Sequence changes in a nanobody against a helix-turn-helix domain protein

Target, a helix-turn-helix domain protein from Gammaproteobacteria: MTPFGLFLENIRRSRQLQQKQLAADLGVQACYISSLEKGRKAPPSKKVLERLIAALDLNEEEQSLMWESVEQSELSFKLPGNMILAEYQLISRLKQQLGRLSQEQITIMLNVLALNTTSNKQTKTRRMNM

Starting binder, a nanobody: QVQLVESGGGLVQPGGSLRLSCAASGSISSFYVVGWYRQAPGEQRESVASMFRSGRTNYADSVKGRFTISRDNAKNTVALQMNSLKPEDTAVYYCHASRYRSGEYYDYWGQGTQVTVSS

Folding the sequences together gives this model.
């Protein structure tokens, strides 16, 4: 299950919709909705996501959560061209441990990354508070 | 090709009612959403009411409890019952329908019908 798949399931259930009903209200197939929720497909295109916003009347907070979940569900990306040696070492160690990290390790790493934004607010927020 | 033609607009006193109707030239059941938008002079077009293929509906906050959208798939029509009309409801009302086909969304619009709420 991806972050977007979890978001989609939660928002669908909050509107008391079955997968086939949501699919009907987006004009897509029910198997597509099922695949998105299970994390078998990448998040939808922007045009489908905009229709989701309209169909479910998503408020500003829900839209923000949606876009964040889409970004977090993109699992492949190119590394920046000007990474320093320490960043290569960090990525290499993270790659070896993904899928096996403890919750404490994840929390510590997320808090460290938040130091460059609004660290106190991010350390108070649960990772998936839906 | 799909054509949407609105009817039922006109002049009505505050507190009155109107029923708008939209006739589609093709099968209305092929659309995942049908609905009504409105545009007052100098304003942007806004969604008023939508009905999805599942039967679920959305309404603008300003019209909830006063307006009711319905459709008749056999007659290929969409209707908007407008009760307790206010001067703020004065606008051109447009019928809208949308379908998803071959990876694209297609939107169809009527020409509009004027609704004027004035004493």
């Amino acid at each position: 299950m991806t972050p977007f798949g979890l978001f989609l399931e939660n928002i669908r259930r909050s509107r008391q919709l079955q997968q086939k009903q949501l699919a009907a209200d987006l004009g897509v197939q029910a198997c597509y909705i099922s695949s998105l929720e299970k994390g078998r497909k990448a998040p939808p295109s922007k045009k489908v996501l905009e229709r989701l916003i309209a169909a479910l009347d998503l408020n500003e907070e829900e839209q923000s959560l949606m876009w964040e979940s889409v970004e977090q569900s993109e699992l492949s990306f190119k590394l920046p061209g000007n990474m320093i040696l320490a960043e290569y070492q960090l990525i290499s160690r993270l790659k070896q441990q993904l899928g096996r990290l403890s919750q404490e390790q994840i929390t510590i790493m997320l808090n460290v990354l938040a130091l460059n934004t609004t660290s106190n607010k991010q350390t108070k927020t649960r990772r998936m508070n839906m | 090709q799909v054509q949407l033609v609105e009817s039922g607009g006109g002049l009505v006193q505050p507190g009155g009612s109107l029923r708008l109707s939209c006739a589609a030239s093709g099968s209305i059941s092929s659309f995942y959403v049908v609905g009504w938008y409105r545009q007052a002079p100098g304003e942007q077009r806004e969604s008023v009411a939508s009905m999805f293929r599942s039967g679920r509906t959305n309404y603008a906050d300003s019209v909830k409890g006063r307006f009711t959208i319905s459709r008749d798939n056999a007659k290929n029509t969409v209707a908007l019952q407008m009760n307790s009309l206010k001067p703020e409801d004065t606008a051109v009302y447009y019928c809208h329908a949308s379908r998803y086909r071959s990876g694209e969304y297609y939107d169809y619009w009527g020409q509009g019908t004027q609704v004027t709420v004035s004493s």

Helix-turn-helix domains are best known for binding DNA. The site studied here lay on one face of the target, where helical residues (Q21, A24, D25, L26, K47, V48, R51, A54, A55 and L56) met loop residues (L17, G27, V28 and D57). It offered an acidic residue, D25, two basic ones, K47 and R51, and small nonpolar patches between them. In the starting model, the binder's CDR1 residue Y32 lay against the target's D25, L26 and G27 and hydrogen-bonded to R51. From CDR2, the binder's F52, R53, S54, R56 and N58 covered the stretch around D25 and A55. From CDR3, the binder's E104 and D107 formed salt bridges with the target's K47 and R51, while Y100 and Y105 supplied aromatic contacts. Binder residues are numbered sequentially, not by an antibody scheme. All structures and outcomes below were computed, and no experiment stands behind them. Each mutant was compared with the parent sequence, meaning the best design up to that point.

The first mutation, F to Y at position 52 in CDR2, was worth a look, because it was predicted to improve binding to the target. The binder's F52 had rested on the target's D25 and A55, and Y52 kept both contacts. The added hydroxyl probably suited this partly polar surface better than a plain ring did. Y52 was carried forward into the parent sequence.

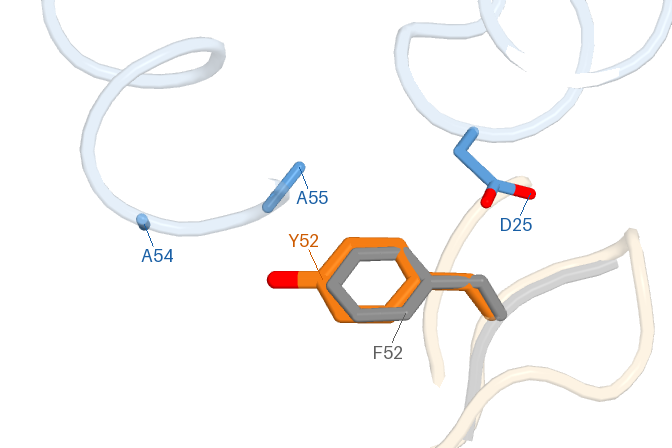
F to Y at position 52, with the old side chain in gray, the new one in orange and the target's D25, A54 and A55 in blue. Each close-up shows one of several predicted models, with close polar atoms joined by dashes; the description keeps to bonds found in a majority of the models.

The next mutation was Y to S at position 32 in CDR1. Given this change, the binder was expected to bind the target far worse. Y32 had covered the target's D25, L26 and G27 and hydrogen-bonded to R51, whereas the model with S32 gave no trustworthy placement. Serine has no ring with which to cover those residues, which may have contributed. The parent sequence was unchanged.

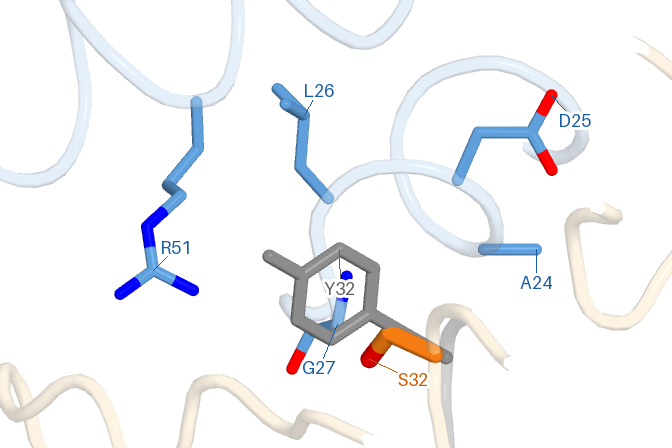
Y to S at position 32, laid onto the parent's pose, near the target's A24, D25, L26, G27 and R51.

The third mutant combined Y to H at position 52 with G to R at position 103 in CDR3. In this variant, predicted recognition of the target was much poorer. Y52 had been in contact with the target's D25 and A55, while G103 had no lasting contact in the parent. No dependable pose emerged, so neither mutation could be blamed separately. One possible factor is that R103 brought positive charge to the side of the binder facing the target's K47. Y52 and G103 were retained.

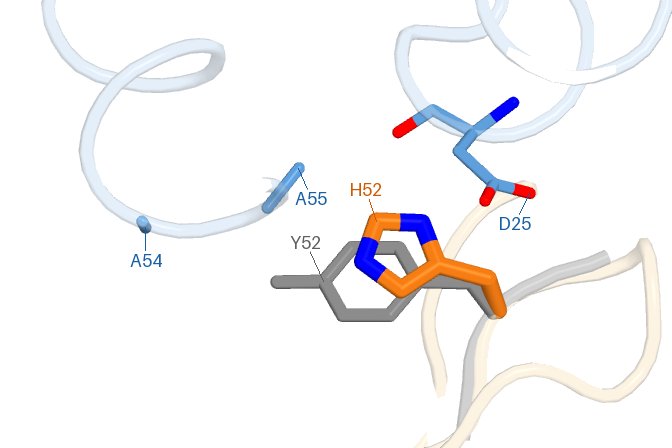
Y to H at position 52, laid onto the parent's pose, near the target's D25, A54 and A55.

Two CDR3 mutations followed together, Y to R at position 100 and G to E at position 103. It was binding to the target that was assessed for this mutant, and by prediction it bound more strongly than the parent sequence. R100 still lay against the target's G27 and V28, as Y100 had, and E103 made no steady contact. The listed contacts therefore do not explain the gain, nor do they divide it between the two. A negative charge in the neighborhood of K47 may have helped. Both mutations entered the parent sequence.

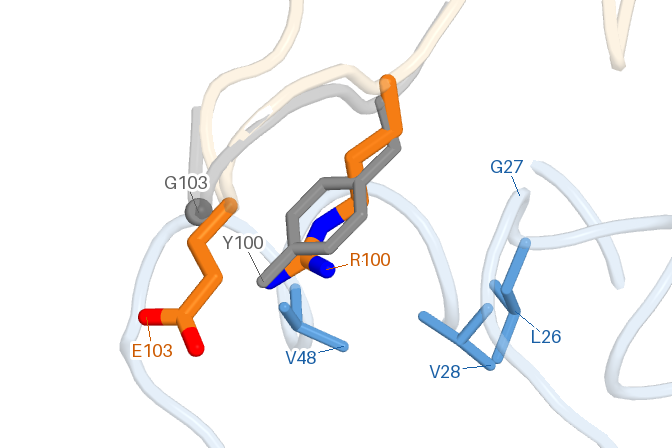
Y to R at position 100 and G to E at position 103, near the target's L26, G27, V28 and V48.

Y to L at position 52 was worth a look, because it was predicted to impair binding to the target, and severely. In the parent, the Y52 side chain now hydrogen-bonded to the backbone of the target's A55 as well as touching D25 and A55. The leucine mutant settled into no reliable pose. Leucine is nonpolar and cannot form that hydrogen bond, a likely part of the loss. Y52 stayed.

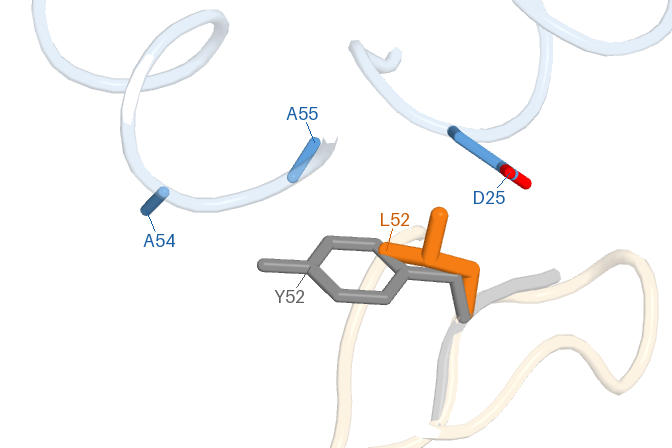
Y to L at position 52, laid onto the parent's pose, near the target's D25, A54 and A55.

The following mutant paired R to D at position 56 in CDR2 with R to L at position 100. With both, the binder was expected to bind the target far worse. R56 had touched the target's L17, formed a salt bridge with D25 and hydrogen-bonded to the backbone of A55; R100 had lain against G27 and V28. The model lost its well-defined placement. D56 would set negative charge against the negative D25, a plausible cause, though the share due to L100 is unknown. Neither mutation was kept.

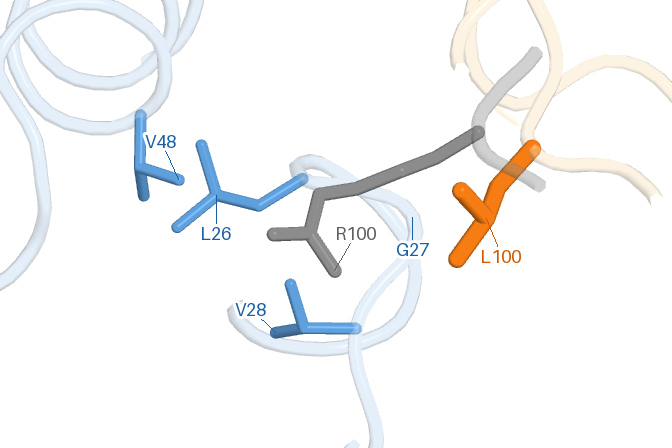
R to L at position 100, laid onto the parent's pose, near the target's L26, G27, V28 and V48.

Next came Y to K at position 32 with N to F at position 58 in CDR2. In this variant, predicted recognition of the target was much poorer. The binder adopted a different pose: K32 formed a salt bridge with the target's D25, and F58 moved onto E50 and R51, whereas N58 had hydrogen-bonded to the backbone of A54 and A55. One new salt bridge evidently did not compensate for the altered arrangement. The pair was dropped, with its effects unseparated.

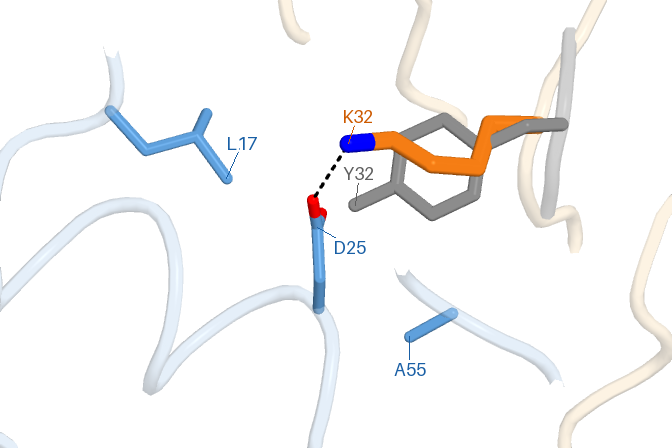
Y to K at position 32, with the old binder laid onto the new pose, near the target's L17, D25 and A55.

The same two positions were then changed to other residues, Y to T at position 32 and N to L at position 58. It was again binding to the target that was assessed, and the mutant was predicted to bind more strongly than the parent sequence. T32 kept only the contact with the target's D25, and L58 exchanged the hydrogen bonds of N58 for contact with D57. Elsewhere, the binder's R53 gained a backbone hydrogen bond to D25, and S54 came to rest on Q21. These gains may have offset the losses. A ring at position 32 was thus not indispensable in this setting, although the pair leaves each contribution open. Both mutations were carried forward.

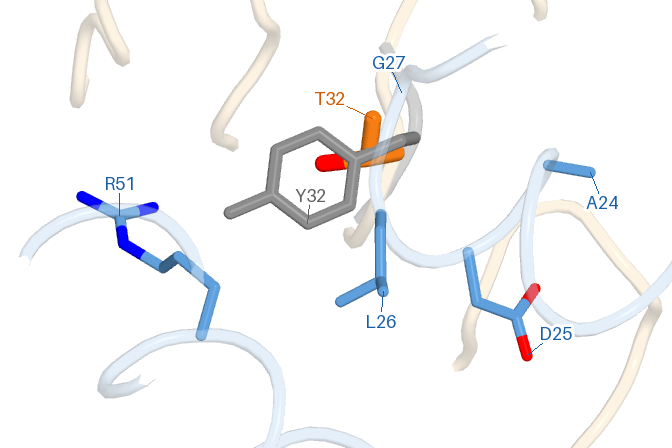
Y to T at position 32, near the target's A24, D25, L26, G27 and R51.

The mutant with Y to V at position 52 and E to A at position 103 was worth a look, because it was predicted to impair binding to the target, again by a wide margin. Y52 had held its contacts with the target's D25 and A55, and E103 had only grazed K47. With no credible pose, the two effects could not be told apart. Valine, however, lacks both the ring and the hydroxyl of tyrosine. The parent sequence stood.

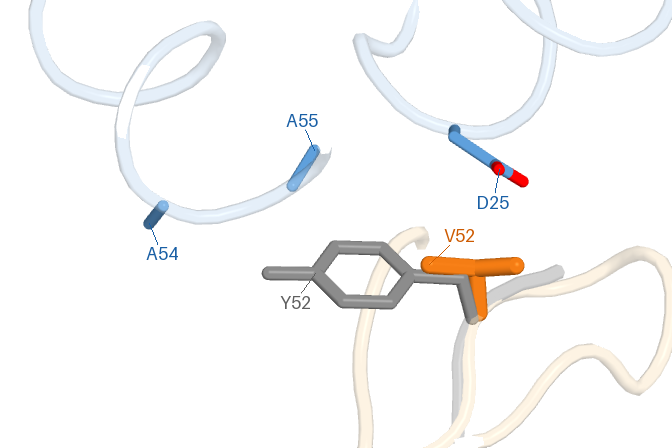
Y to V at position 52, laid onto the parent's pose, near the target's D25, A54 and A55.

Y to A at position 52 was next joined to R to N at position 100. Given these mutations, the binder was expected to bind the target far worse. A52 would give up most of the side chain that met the target's D25 and A55, and N100 is shorter than the arginine that had reached G27 and V28. Lost contact at either place could have contributed, but the pose was too uncertain to show which. Both parental residues remained.

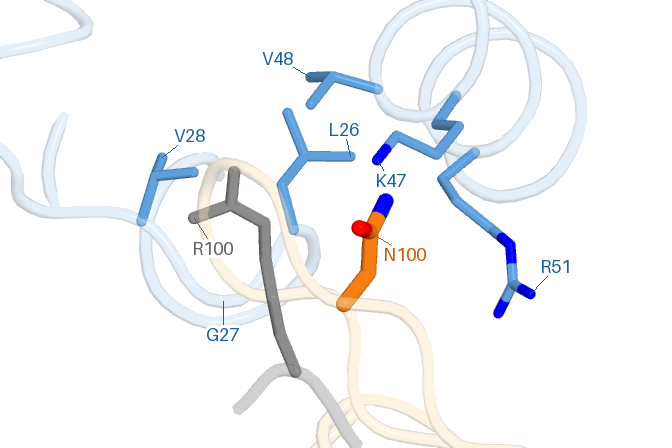
R to N at position 100, laid onto the parent's pose, near the target's L26, G27, V28, K47, V48 and R51.

Another double mutant carried R to I at position 56 and Y to Q at position 105 in CDR3. Its predicted recognition of the target was much poorer. Isoleucine has no charge to pair with the target's D25, as R56 had done. Y105 had hydrogen-bonded to the backbone of L26 and covered K47, V48 and R51, and glutamine has no ring to do the same. Either loss might account for the missing stable pose. The parent sequence was kept.

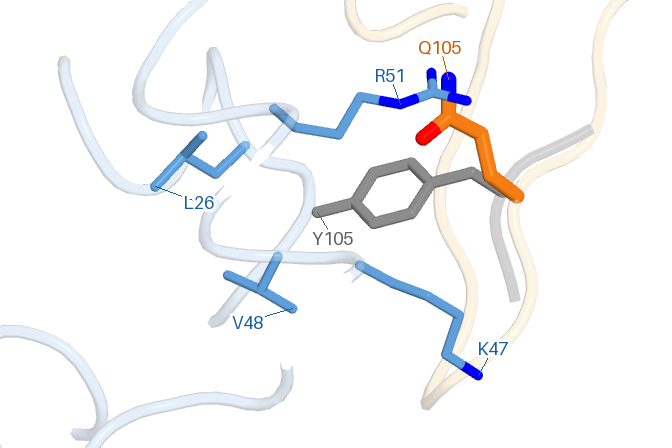
Y to Q at position 105, laid onto the parent's pose, near the target's L26, K47, V48 and R51.

Y to R at position 52 was then tested with L to A at position 58. Binding to the target was assessed for this mutant too, and by prediction it bound far less strongly than the parent sequence. The aromatic contact of Y52 with the target's D25 and A55 was replaced by a charged, flexible chain, and L58, which had touched D57, was cut back to alanine. No clear pose resulted. A positive charge near D25 was evidently not enough to rescue the pair, and neither mutation was adopted.

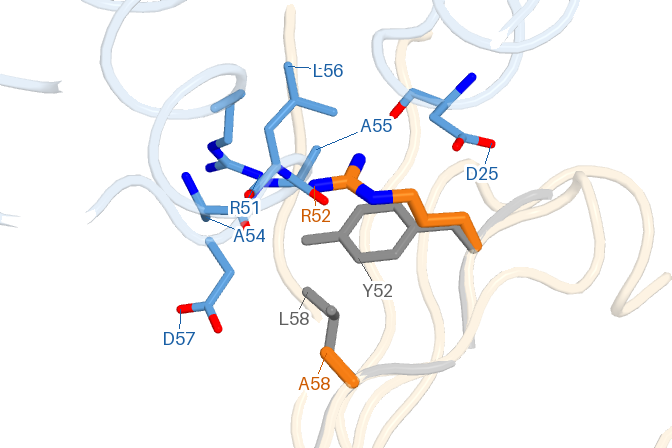
Y to R at position 52 and L to A at position 58, laid onto the parent's pose, near the target's D25, R51, A54, A55, L56 and D57.

S to A at position 98 and Y to W at position 105, both in CDR3, were worth a look, because together they were predicted to impair binding to the target badly. Here the contacts could be read. A98 lost the hydrogen bond of S98 to the target's R51. W105 touched L26 and R51 but no longer K47 or V48, and the hydrogen bond to the backbone of L26 was gone. The binder's T32 also lost D25. Tryptophan is bulkier than tyrosine, which may have disturbed the fit. The parent sequence did not change.

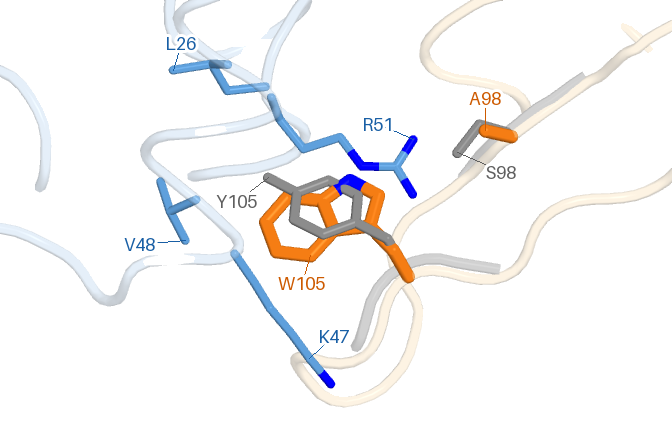
Y to W at position 105 and S to A at position 98, near the target's L26, K47, V48 and R51.

R to N at position 56 was tested alone. With it, the binder was expected to bind the target far worse. R56 had touched the target's L17, paired with D25 and hydrogen-bonded to the backbone of A55. Asparagine is polar but shorter and uncharged, so the salt bridge could not form, which probably mattered. The model found no convincing placement, and R56 was retained.

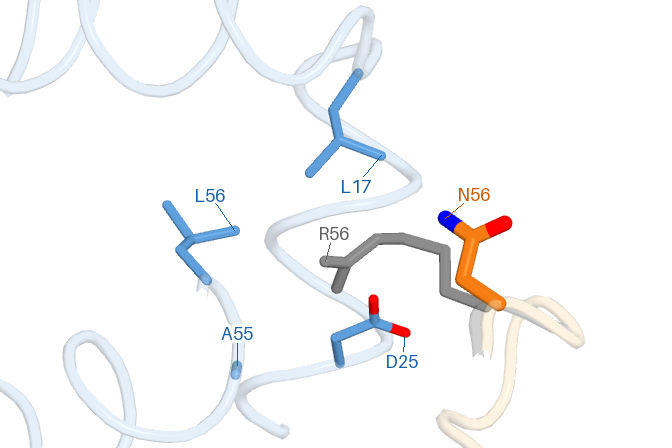
R to N at position 56, laid onto the parent's pose, near the target's L17, D25, A55 and L56.

E to G at position 103 was likewise a single mutation. In this variant, predicted recognition of the target was much poorer, and the pose was unreliable. This was surprising, since E103 had made only marginal contact with the target's K47. The contacts do not explain so large a loss; the missing negative charge is one possibility. E103 remained.

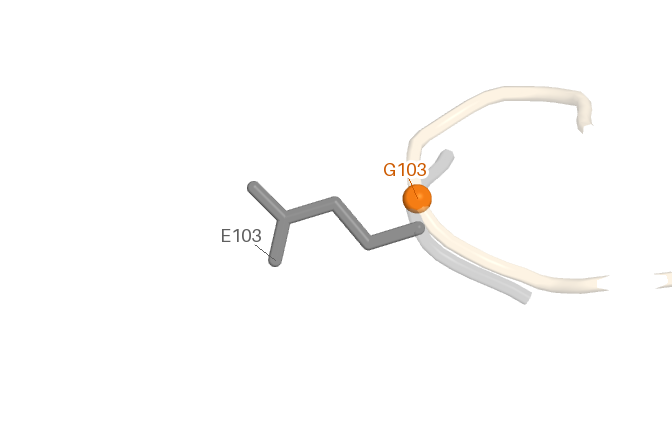
E to G at position 103, laid onto the parent's pose, with no target residue close enough to be drawn.

The last mutation was R to K at position 53 in CDR2. Binding to the target was assessed for this mutant as before, and it was predicted to bind far less strongly than the parent sequence. R53 had lain against the target's A24, with a backbone hydrogen bond to D25. Lysine keeps the positive charge, so charge alone was apparently not what mattered. The contacts do not settle the cause, and no firm pose was available to examine. R53 was kept.

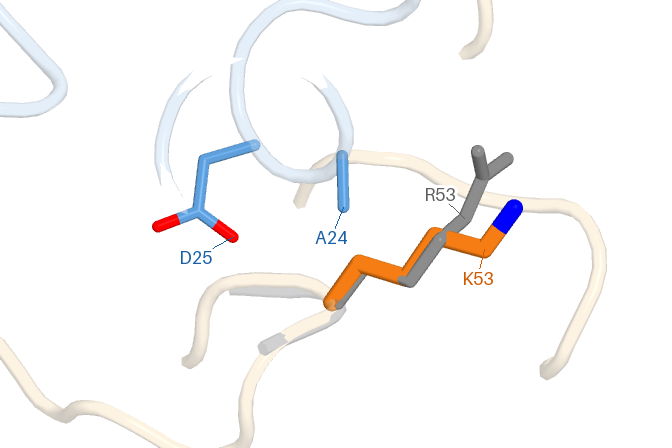
R to K at position 53, laid onto the parent's pose, near the target's A24 and D25.

The best design overall was therefore the mutant that had introduced T32 and L58, which also carried Y52, R100 and E103. It was predicted to bind far better than the starting binder, through a confidently modelled interface.

Final binder: QVQLVESGGGLVQPGGSLRLSCAASGSISSFTVVGWYRQAPGEQRESVASMYRSGRTLYADSVKGRFTISRDNAKNTVALQMNSLKPEDTAVYYCHASRRRSEEYYDYWGQGTQVTVSS

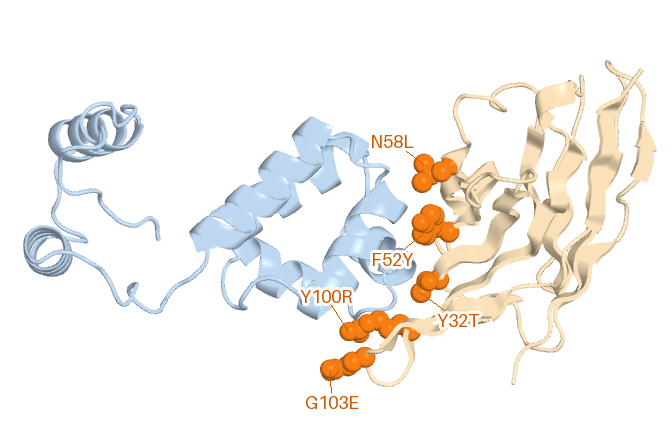
The whole final complex, with the target in pale blue, the binder in pale orange and the side chains that differ from the start as orange spheres.

Taken together, the predictions favor a binder that surrounds the target's D25 and A55 from CDR2 and holds K47 and R51 from CDR3. Position 52 wants tyrosine: phenylalanine was weaker and leucine alone failed badly, while histidine, valine, alanine and arginine failed only in company with other mutations. Position 56 wants arginine, whose charge pairs with D25; asparagine alone was a severe loss, and aspartate and isoleucine fared no better in pairs. Position 53 also favors arginine, since even lysine was poorly tolerated. At position 103 glutamate is favored in the final setting, though its contacts do not show why.

Other lessons are less certain. Threonine at 32 and leucine at 58 succeeded as a pair, and arginine at 100 arrived together with E103, so their separate merits are unknown. Tyrosine at 105 and serine at 98 appear worth keeping, but neither was tested alone. The binder's S54, E104 and D107 contacted D25, K47 and R51 respectively in the final model and were never varied, so conserving them is a cautious choice, not a tested one. What the predictions advise against is trimming the tyrosine at 52, removing the positive charge at 56, or assuming that a residue with few visible contacts can be changed freely.